Client: The target is inositol-1-monophosphatase from Agaricomycetes: MSTELSANDLKDILSFTVTLARKAGALILEGSEAIQSAPAQDINEKKNSVDLVTEYDVKVEELVKKEIGEKYPEFKFVGEESYAAGARPELTDAPTFCVDPIDGTTNFVHGFPMVCISLGLIYKQRPILGVIYNPFLDHLYTGIKSQGSYLTRNSKEPVKLPLAAPKPLASLSQALLAVEWGSDRSKKAIDGKGNSFKRLAVDGAEIVGGKMAHSLRSLGSAALNFAMVAQGGLDAYWWVPCKSLLFSTL

The starting minibinder is: MTEEEAYERALDLYEKYKERIEDDPSAEIGFHTGLALAGDPEAALRAVIAGYEDDLDEVEEFLNS

Computed backbone of the complex, before any changes:
């Protein structure tokens, strides 16, 4: 079977992926309603907010995997569980969907609306197509490499990204930056992240090396941080390392 | 810098630092999805800079180039 994907093939794949993202989004909203409606003091229920998050994370992944497998049986699938420590699948040249069914699970538990599904297509080991859908805000981000990227909001016409003409940044003092705490809350990890946060925030006249960034944002969703960079709302996403050379001992 | 050059540089930086950044499946998936969304070369480069915690001067130079 041919694995060559044309520009028109990618547009067909994008159309399918958008439809799928919206279906997944509806299921995510259903999950949010279930979580927000759960009795706070019902100790006899086995389902709590954590169990419901796990249930809907699985439901969304199963929906997406099934529909991709039916439409594109030759495509490979990598989900969030496939990224478990030491279990990363090796990429081949075959078209591969890379899916995070619910990005922003802490936000999802709390009802903070920065939550999305992320669907990426990797072809010949290169990211070539992306869909990020936030069902809470009805923000749909779409893109195909070399064909532009778009934001569709509230059933309006797609708008090409970035929303404003790019402007050079003279320094970090003009930058709006995304940062994230991550899941590792050990003293070492938090000290490293906190020190980086301080260096980004502080006036260099007060502490040598301070960058006095215009501001920092912690959205709680990696995919939405990347989407906001594509939109031009964030200038960069600082992906906090836990194993950087700064944090490792020789 | 062209879109293709920015895209390839973003991938090179990710490969350089992927073993040194937090093993976070959501962030890795988000990077791959987000890079495909970054059709603007400058935006593609900005999406990659996230890995350089201890090189803020290098990040600033990169953003200014």
């Amino acid at each position: 079977m041919s694995t060559e994907l044309s520009a028109n093939d990618l547009k067909d794949i994008l159309s399918f992926t958008v439809t799928l993202a919206r279906k997944a989004g509806a299921l995510i909203l259903e999950g949010s309603e279930a979580i927000q409606s759960a009795p706070a003091q019902d100790i006899n229920e086995k389902k709590n907010s954590v169990d419901l998050v796990t249930e809907y994370d699985v439901k969304v992944e199963e929906l997406v995997k099934k529909e991709i497998g039916e439409k594109y049986p030759e495509f490979k699938f990598v989900g969030e569980e496939s990224y478990a420590a030491g279990a990363r699948p090796e990429l081949t040249d075959a078209p591969t969907f890379c899916v995070d069914p619910i990005d922003g699970t802490t936000n999802f538990v709390h009802g903070f609306p920065m939550v999305c599904i992320s669907l990426g297509l990797i072809y010949k080991q290169r990211p070539i197509l992306g869909v990020i859908y936030n069902p809470f805000l009805d923000h749909l981000y779409t893109g195909i490499k070399s064909q532009g990227s778009y934001l569709t909001r509230n059933s309006k016409e797609p708008v090409k990204l970035p929303l404003a003409a790019p402007k050079p940044l003279a320094s970090l003092s003009q930058a709006l930056l995304a940062v994230e705490w991550g899941s590792d809350r050990s003293k070492k990890a938090i000290d490293g992240k906190g020190n980086s946060f301080k260096r980004l925030a502080v006036d260099g006249a007060e502490i040598v090396g301070g960058k006095m960034a215009h501001s920092l944002r912690s959205l709680g969703s990696a995919a939405l941080n990347f989407a906001m960079v594509a939109q031009g709302g964030l200038d960069a996403y600082w992906w906090v390392p836990c194993k950087s050379l700064l944090f490792s001992t020789l | 810098m062209t879109e293709e050059e920015a895209y390839e540089r973003a991938l090179d930086l990710y490969e350089k630092y992927k073993e040194r950044i937090e093993d976070d499946p959501s962030a890795e998936i988000g990077f791959h999805t987000g890079l495909a969304l970054a059709g603007d070369p400058e935006a593609a480069l900005r999406a990659v800079i996230a890995g350089y915690e201890d090189d803020l001067d290098e990040v600033e130079e990169f953003l200014n180039s």

Consultant: All structures and binding effects here are computed predictions, presumably reasonable but not measured.

Client: The first step is V48I, at a binder loop valine with no steady target contact. True or false: it strengthens predicted binding.

Consultant: False; predicted binding is essentially unchanged. Ile48 only grazes target Tyr237, apparently adding little. The starting design remains our reference, the best so far, on which each step builds.

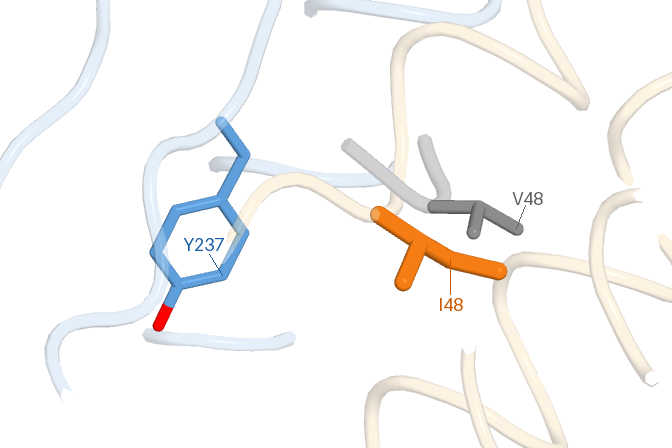
V48I beside target Tyr237, with the old side chain gray, the new one orange and target residues blue. The close-ups each come from a single predicted structure, whose polar contacts are dashed; only those that persist from model to model count as bonds in the text.

Client: Binder loop residue Ala50 rests against target Trp239. What is the predicted effect of A50L on binding?

Consultant: Neutral. Leu50 meets the same tryptophan, so extra aliphatic bulk seems to offer little. The reference stays.

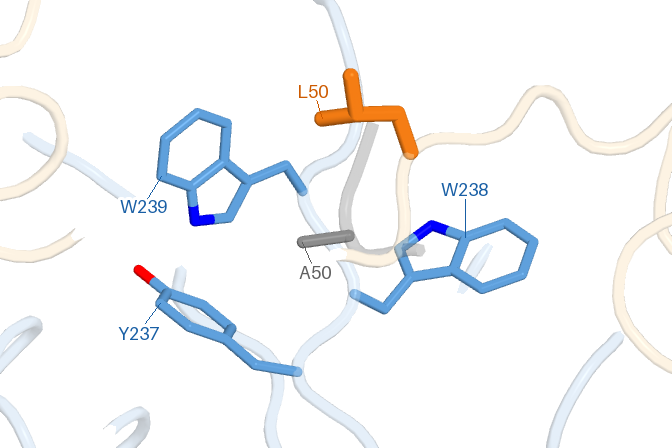
A50L with target Tyr237, Trp238 and Trp239.

Client: Binder Ala36, in helix 2, touches target Pro127, Ile128 and Leu129. Binder Arg46 in helix 3 and Glu60 in helix 4 form salt bridges with target Asp235 and Lys211, respectively. Does A36Y+R46E+E60G compromise binding?

Consultant: Yes, severely in the prediction, so it is dropped. The binder cannot be placed reliably. Tyrosine may crowd a tight site, glutamate may repel target Asp235, and glycine gives up a salt bridge and may loosen its helix, but their effects cannot be separated.

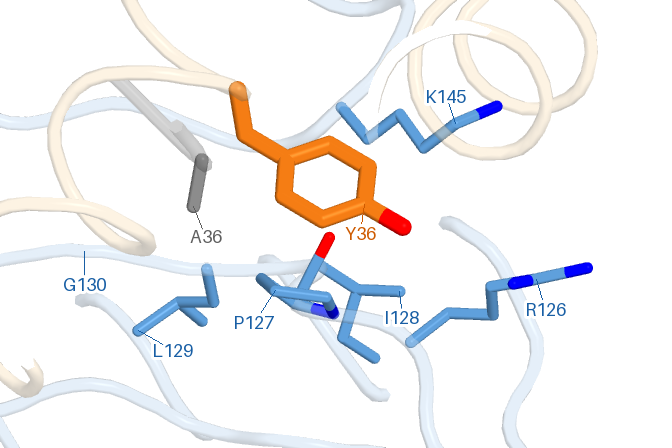
A36Y laid onto the earlier pose, near target Pro127, Ile128 and Leu129.

Client: Binder loop residue Tyr52 just brushes target Trp238. After Y52D, does binding go down?

Consultant: No, predicted binding goes up, and this becomes the reference. Asp52 lightly touches target Ser196, Pro241 and Leu245. Binder Glu22 gains a hydrogen bond to the backbone of target Asp184, and binder Ala47's backbone gains one to target Trp239, though binder Phe31 loses that tryptophan. The benefit may come from the binder settling differently.

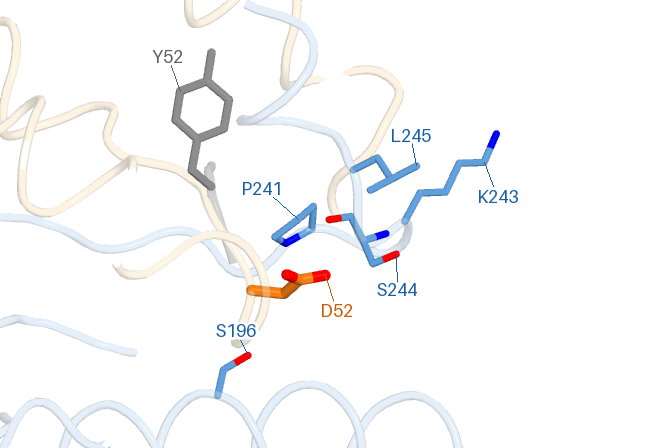
Y52D, with the old binder laid onto the new pose, near target Ser196, Pro241 and Leu245.

Client: In binder helix 2, Leu37 lies against target Gly130, Ile132, Tyr141 and Thr142. True or false: L37P strengthens binding.

Consultant: False; modelled binding gets weaker, so leucine stays. Pro37 keeps a backbone hydrogen bond to target Ser149 but loses target Ile132 and Tyr141. It probably underfills this site and may strain the helix.

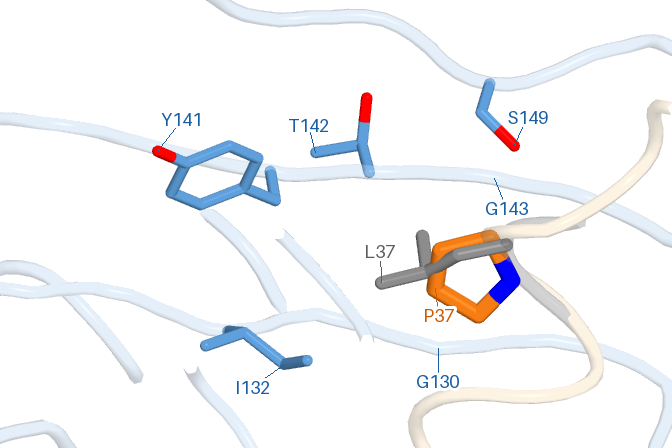
L37P among target Gly130, Ile132, Tyr141, Thr142 and Ser149.

Client: In binder helix 2, Ala27 touches target Trp239, and His32 touches target Ile122 and Pro127. Binder Glu42, in helix 3, has no steady partner. What does A27L+H32F+E42Q do to predicted binding?

Consultant: Positive, and all three edits enter the reference. Leu27 reaches target Phe226 and Tyr237 as well as Trp239, Phe32 keeps the histidine's partners, and Gln42 still has none. Binder Glu28 also gains a hydrogen bond to target Tyr83. Fuller nonpolar packing is a plausible reason, though no single edit can take the credit.

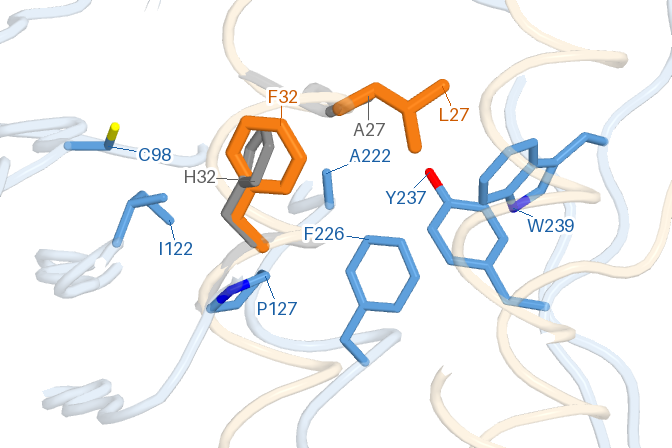
A27L+H32F with target Ile122, Pro127, Phe226, Tyr237 and Trp239.

Client: Ala43, in binder helix 3, scarcely reaches target Val229. Does A43V compromise binding relative to the reference?

Consultant: No, it is predicted to roughly match it. Val43 sits against target Val229 and Ala230, but the added contacts bring no clear benefit, and the edit is not kept.

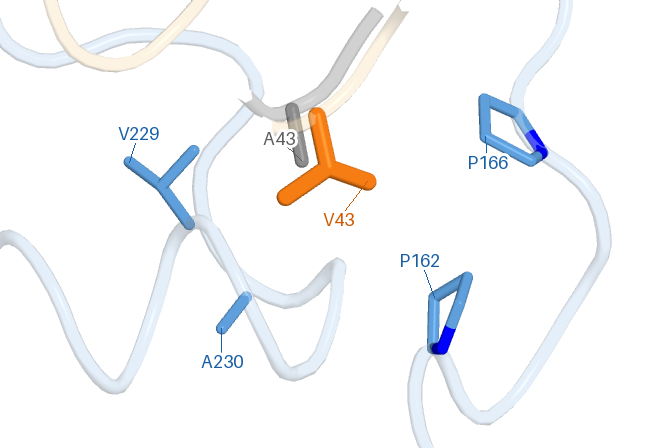
A43V beside target Val229 and Ala230.

Client: Back to binder Ala50, on target Trp239. Does binding fall after A50F?

Consultant: No, it is expected to rise, and Phe50 joins the reference. It lies against the same tryptophan, while binder Ile49 gains a backbone hydrogen bond with target Tyr237. Since leucine makes no difference on an earlier reference, an aromatic ring may suit this surface better than bulk alone.

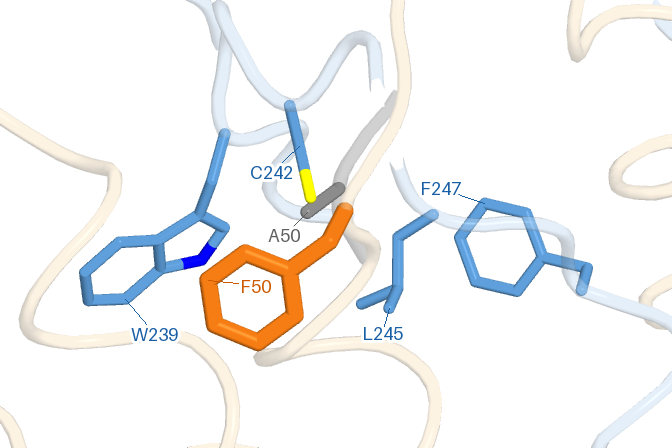
A50F with target Trp239, Cys242, Leu245 and Phe247.

Client: Next along that binder loop, Gly51 makes backbone hydrogen bonds with target Trp238 and Trp239. True or false: G51T strengthens binding.

Consultant: False; computed binding gets far weaker, and glycine stays. Thr51 touches target Trp238, but both hydrogen bonds disappear. The loop probably needs a backbone shape that is easy for glycine and difficult for a branched residue.

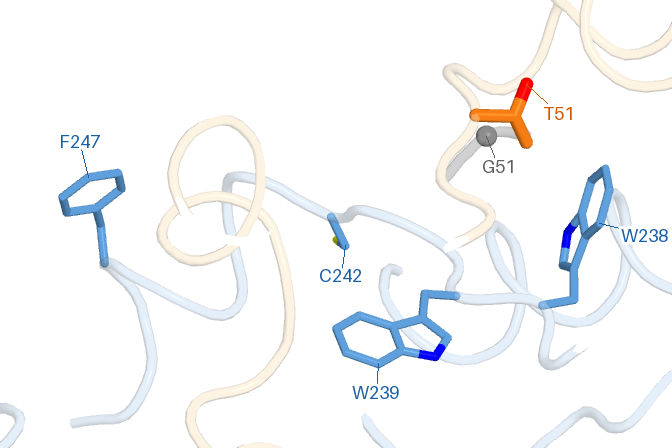
G51T beside target Trp238 and Trp239.

Client: Binder Tyr17, in helix 1, has no steady contact. Binder Pro25, in helix 2, touches target Tyr83, and binder Asn64, in helix 4, touches target Ala170. Briefly, what is the predicted effect of Y17S+P25M+N64I?

Consultant: Strongly negative, so the reference stands. Ser17 has no partner either, Met25 adds target Glu80 and Asp100, and Ile64 adds target Leu169 and Ser171. Binder Arg46 loses its hydrogen bond to the backbone of target Lys167. The contacts do not readily explain so large a drop; losing proline or tyrosine might unsettle the binder's own fold.

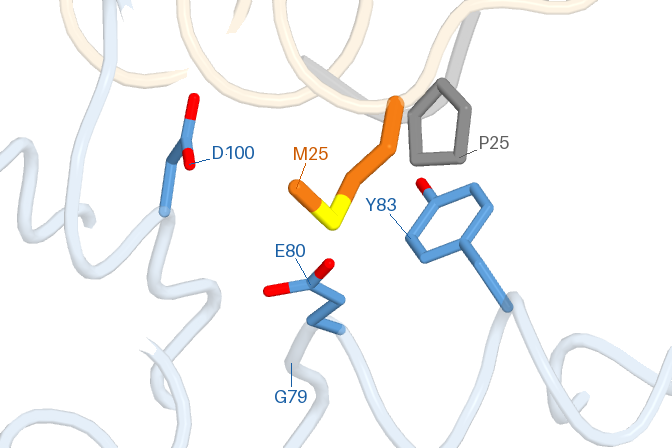
P25M near target Glu80, Tyr83 and Asp100.

Client: Binder Leu37 now contacts target Gly130, Ile132, Tyr141, Thr142 and Gly143. Does L37Y compromise binding?

Consultant: Yes, predicted binding suffers greatly, and leucine stays. No trustworthy arrangement of the complex emerges. Tyrosine may be too large here; together with the proline result, this suggests a site closely fitted to leucine.

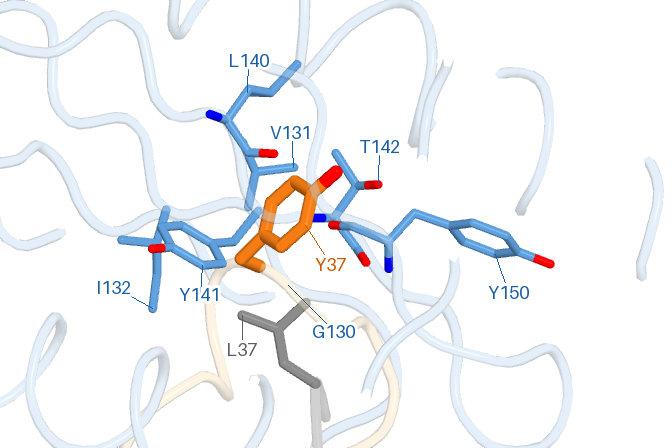
L37Y laid onto the earlier pose, among target Gly130, Ile132, Tyr141 and Thr142.

Client: Glu28, in binder helix 2, hydrogen-bonds to target Tyr83 and forms a salt bridge with target Arg88. Does binding go down with E28V?

Consultant: Yes, it goes down in the model, so glutamate stays. Val28 still touches target Tyr83 but can make neither polar interaction, which likely accounts for the loss.

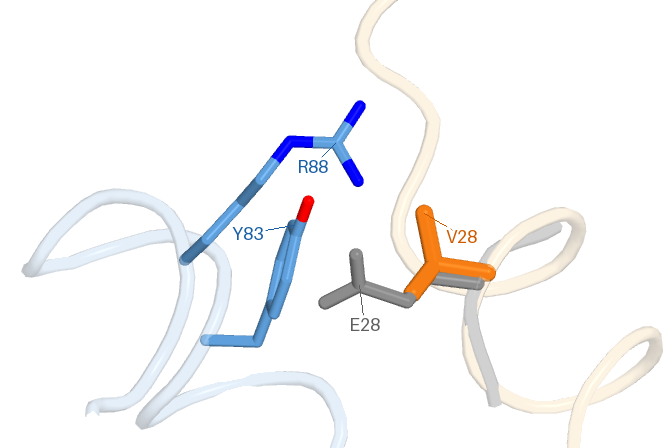
E28V with target Tyr83 and Arg88.

Client: Arg20, in binder helix 1, skims target Pro241, Cys242 and Leu245. In binder helix 2, Ile29 contacts target Tyr83 and Cys98 through Asp100, while Gly30 grazes target Ser118, Ala223 and Phe226. True or false: R20K+I29V+G30K strengthens binding.

Consultant: False; predicted binding is much weaker, and none is kept. Lys20 makes a backbone hydrogen bond with target Cys242, Val29 keeps the isoleucine's partners, and Lys30 forms salt bridges with target Asp100 and Asp103. Fitting a long, charged chain into glycine's space may cost more than those bridges repay, though the other edits could contribute.

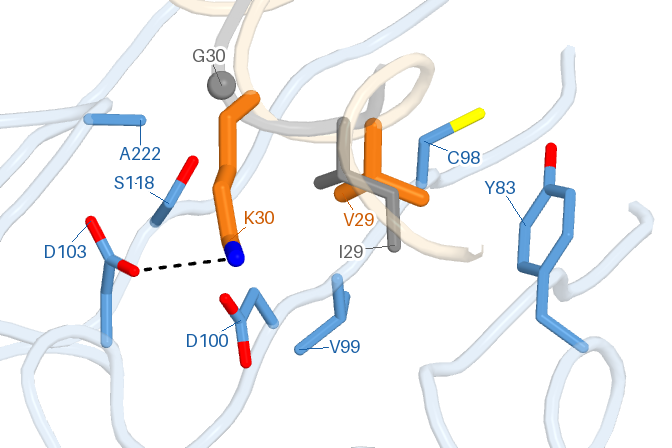
I29V+G30K near target Tyr83, Cys98, Val99, Asp100 and Asp103.

Client: Binder loop residue Phe50 leans on target Trp239. In short, what is the computed effect of F50P on binding?

Consultant: Very negative, so phenylalanine stays. Pro50 hardly reaches the tryptophan that alanine, leucine and phenylalanine all rest against. Its constrained backbone may also distort the loop.

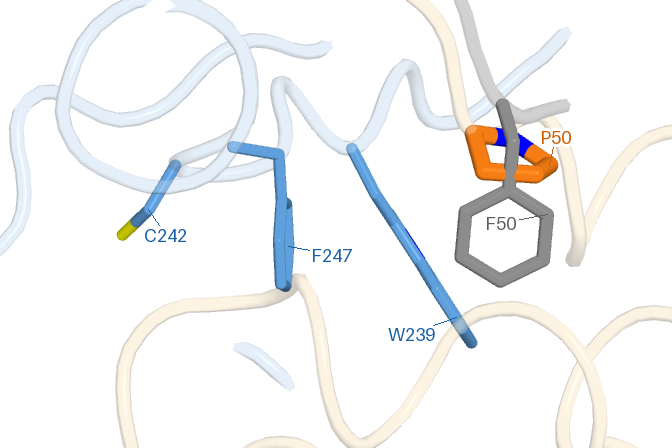
F50P with target Trp239, Cys242 and Phe247.

Client: Binder Arg20 still skims target Pro241, Cys242 and Leu245. In binder helix 4, Leu56 contacts target Arg199, Leu200, Lys211 and Trp238, and Leu63 contacts target Leu169. Does R20A+L56F+L63F compromise binding?

Consultant: Yes, it is predicted to, and the reference holds. Ala20 makes backbone hydrogen bonds with target Cys242 and Lys243, and both phenylalanines reach target Leu172, but binder Glu53 loses its backbone hydrogen bond to target Ser196. The larger rings may shift helix 4, although removing the arginine could also matter.

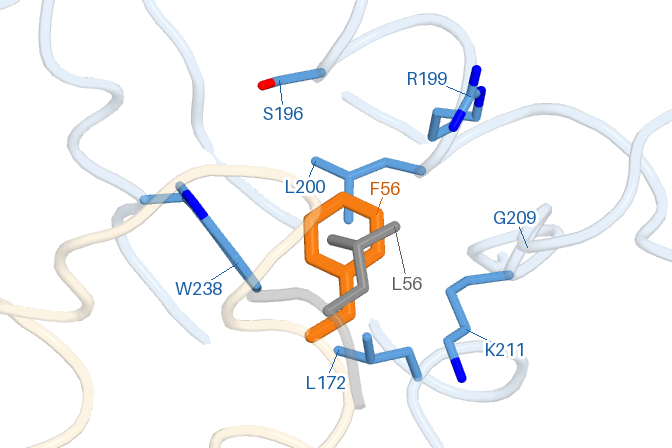
L56F among target Leu172, Arg199, Leu200, Lys211 and Trp238.

Client: Which design is best overall?

Consultant: The one carrying A27L+H32F+E42Q+A50F+Y52D, with a confidently modelled interface and far better predicted binding than the start: MTEEEAYERALDLYEKYKERIEDDPSLEIGFFTGLALAGDPQAALRAVIFGDEDDLDEVEEFLNS

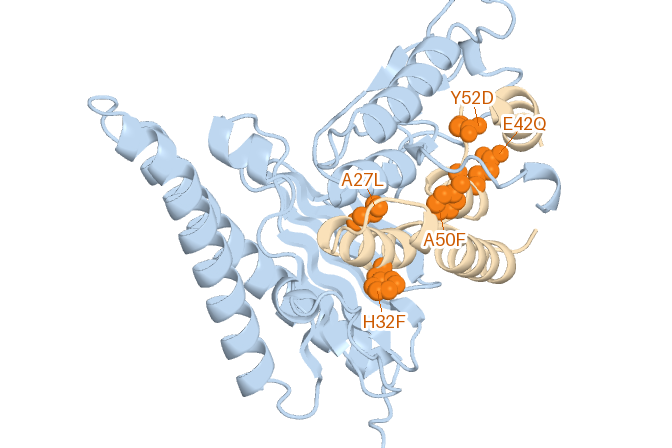
The final complex, with the target pale blue, the binder pale orange and side chains that differ from the start as orange spheres.

Client: What does this target want from a binder?

Consultant: The predictions favor a closely fitted, largely nonpolar face on binder helix 2. Leu37 does better than proline or tyrosine, while Leu27 and Phe32 are supported only as a group with Gln42. At position 28, they favor glutamate, paired with target Tyr83 and Arg88.

In the binder loop along target Tyr237 to Trp239, they favor aromatic Phe50, Gly51 with its backbone hydrogen bonds, and aspartate over tyrosine at 52. Extra aliphatic bulk at binder positions 43 and 48 gains little.

Less certainly, because the evidence comes from combined edits, they favor keeping the binder's small Gly30 and Ala36, its salt-bridging Arg46 and Glu60, and its Pro25, Leu56 and Leu63. They argue against proline at 37 or 50, threonine at 51, and enlarging side chains merely to add contacts.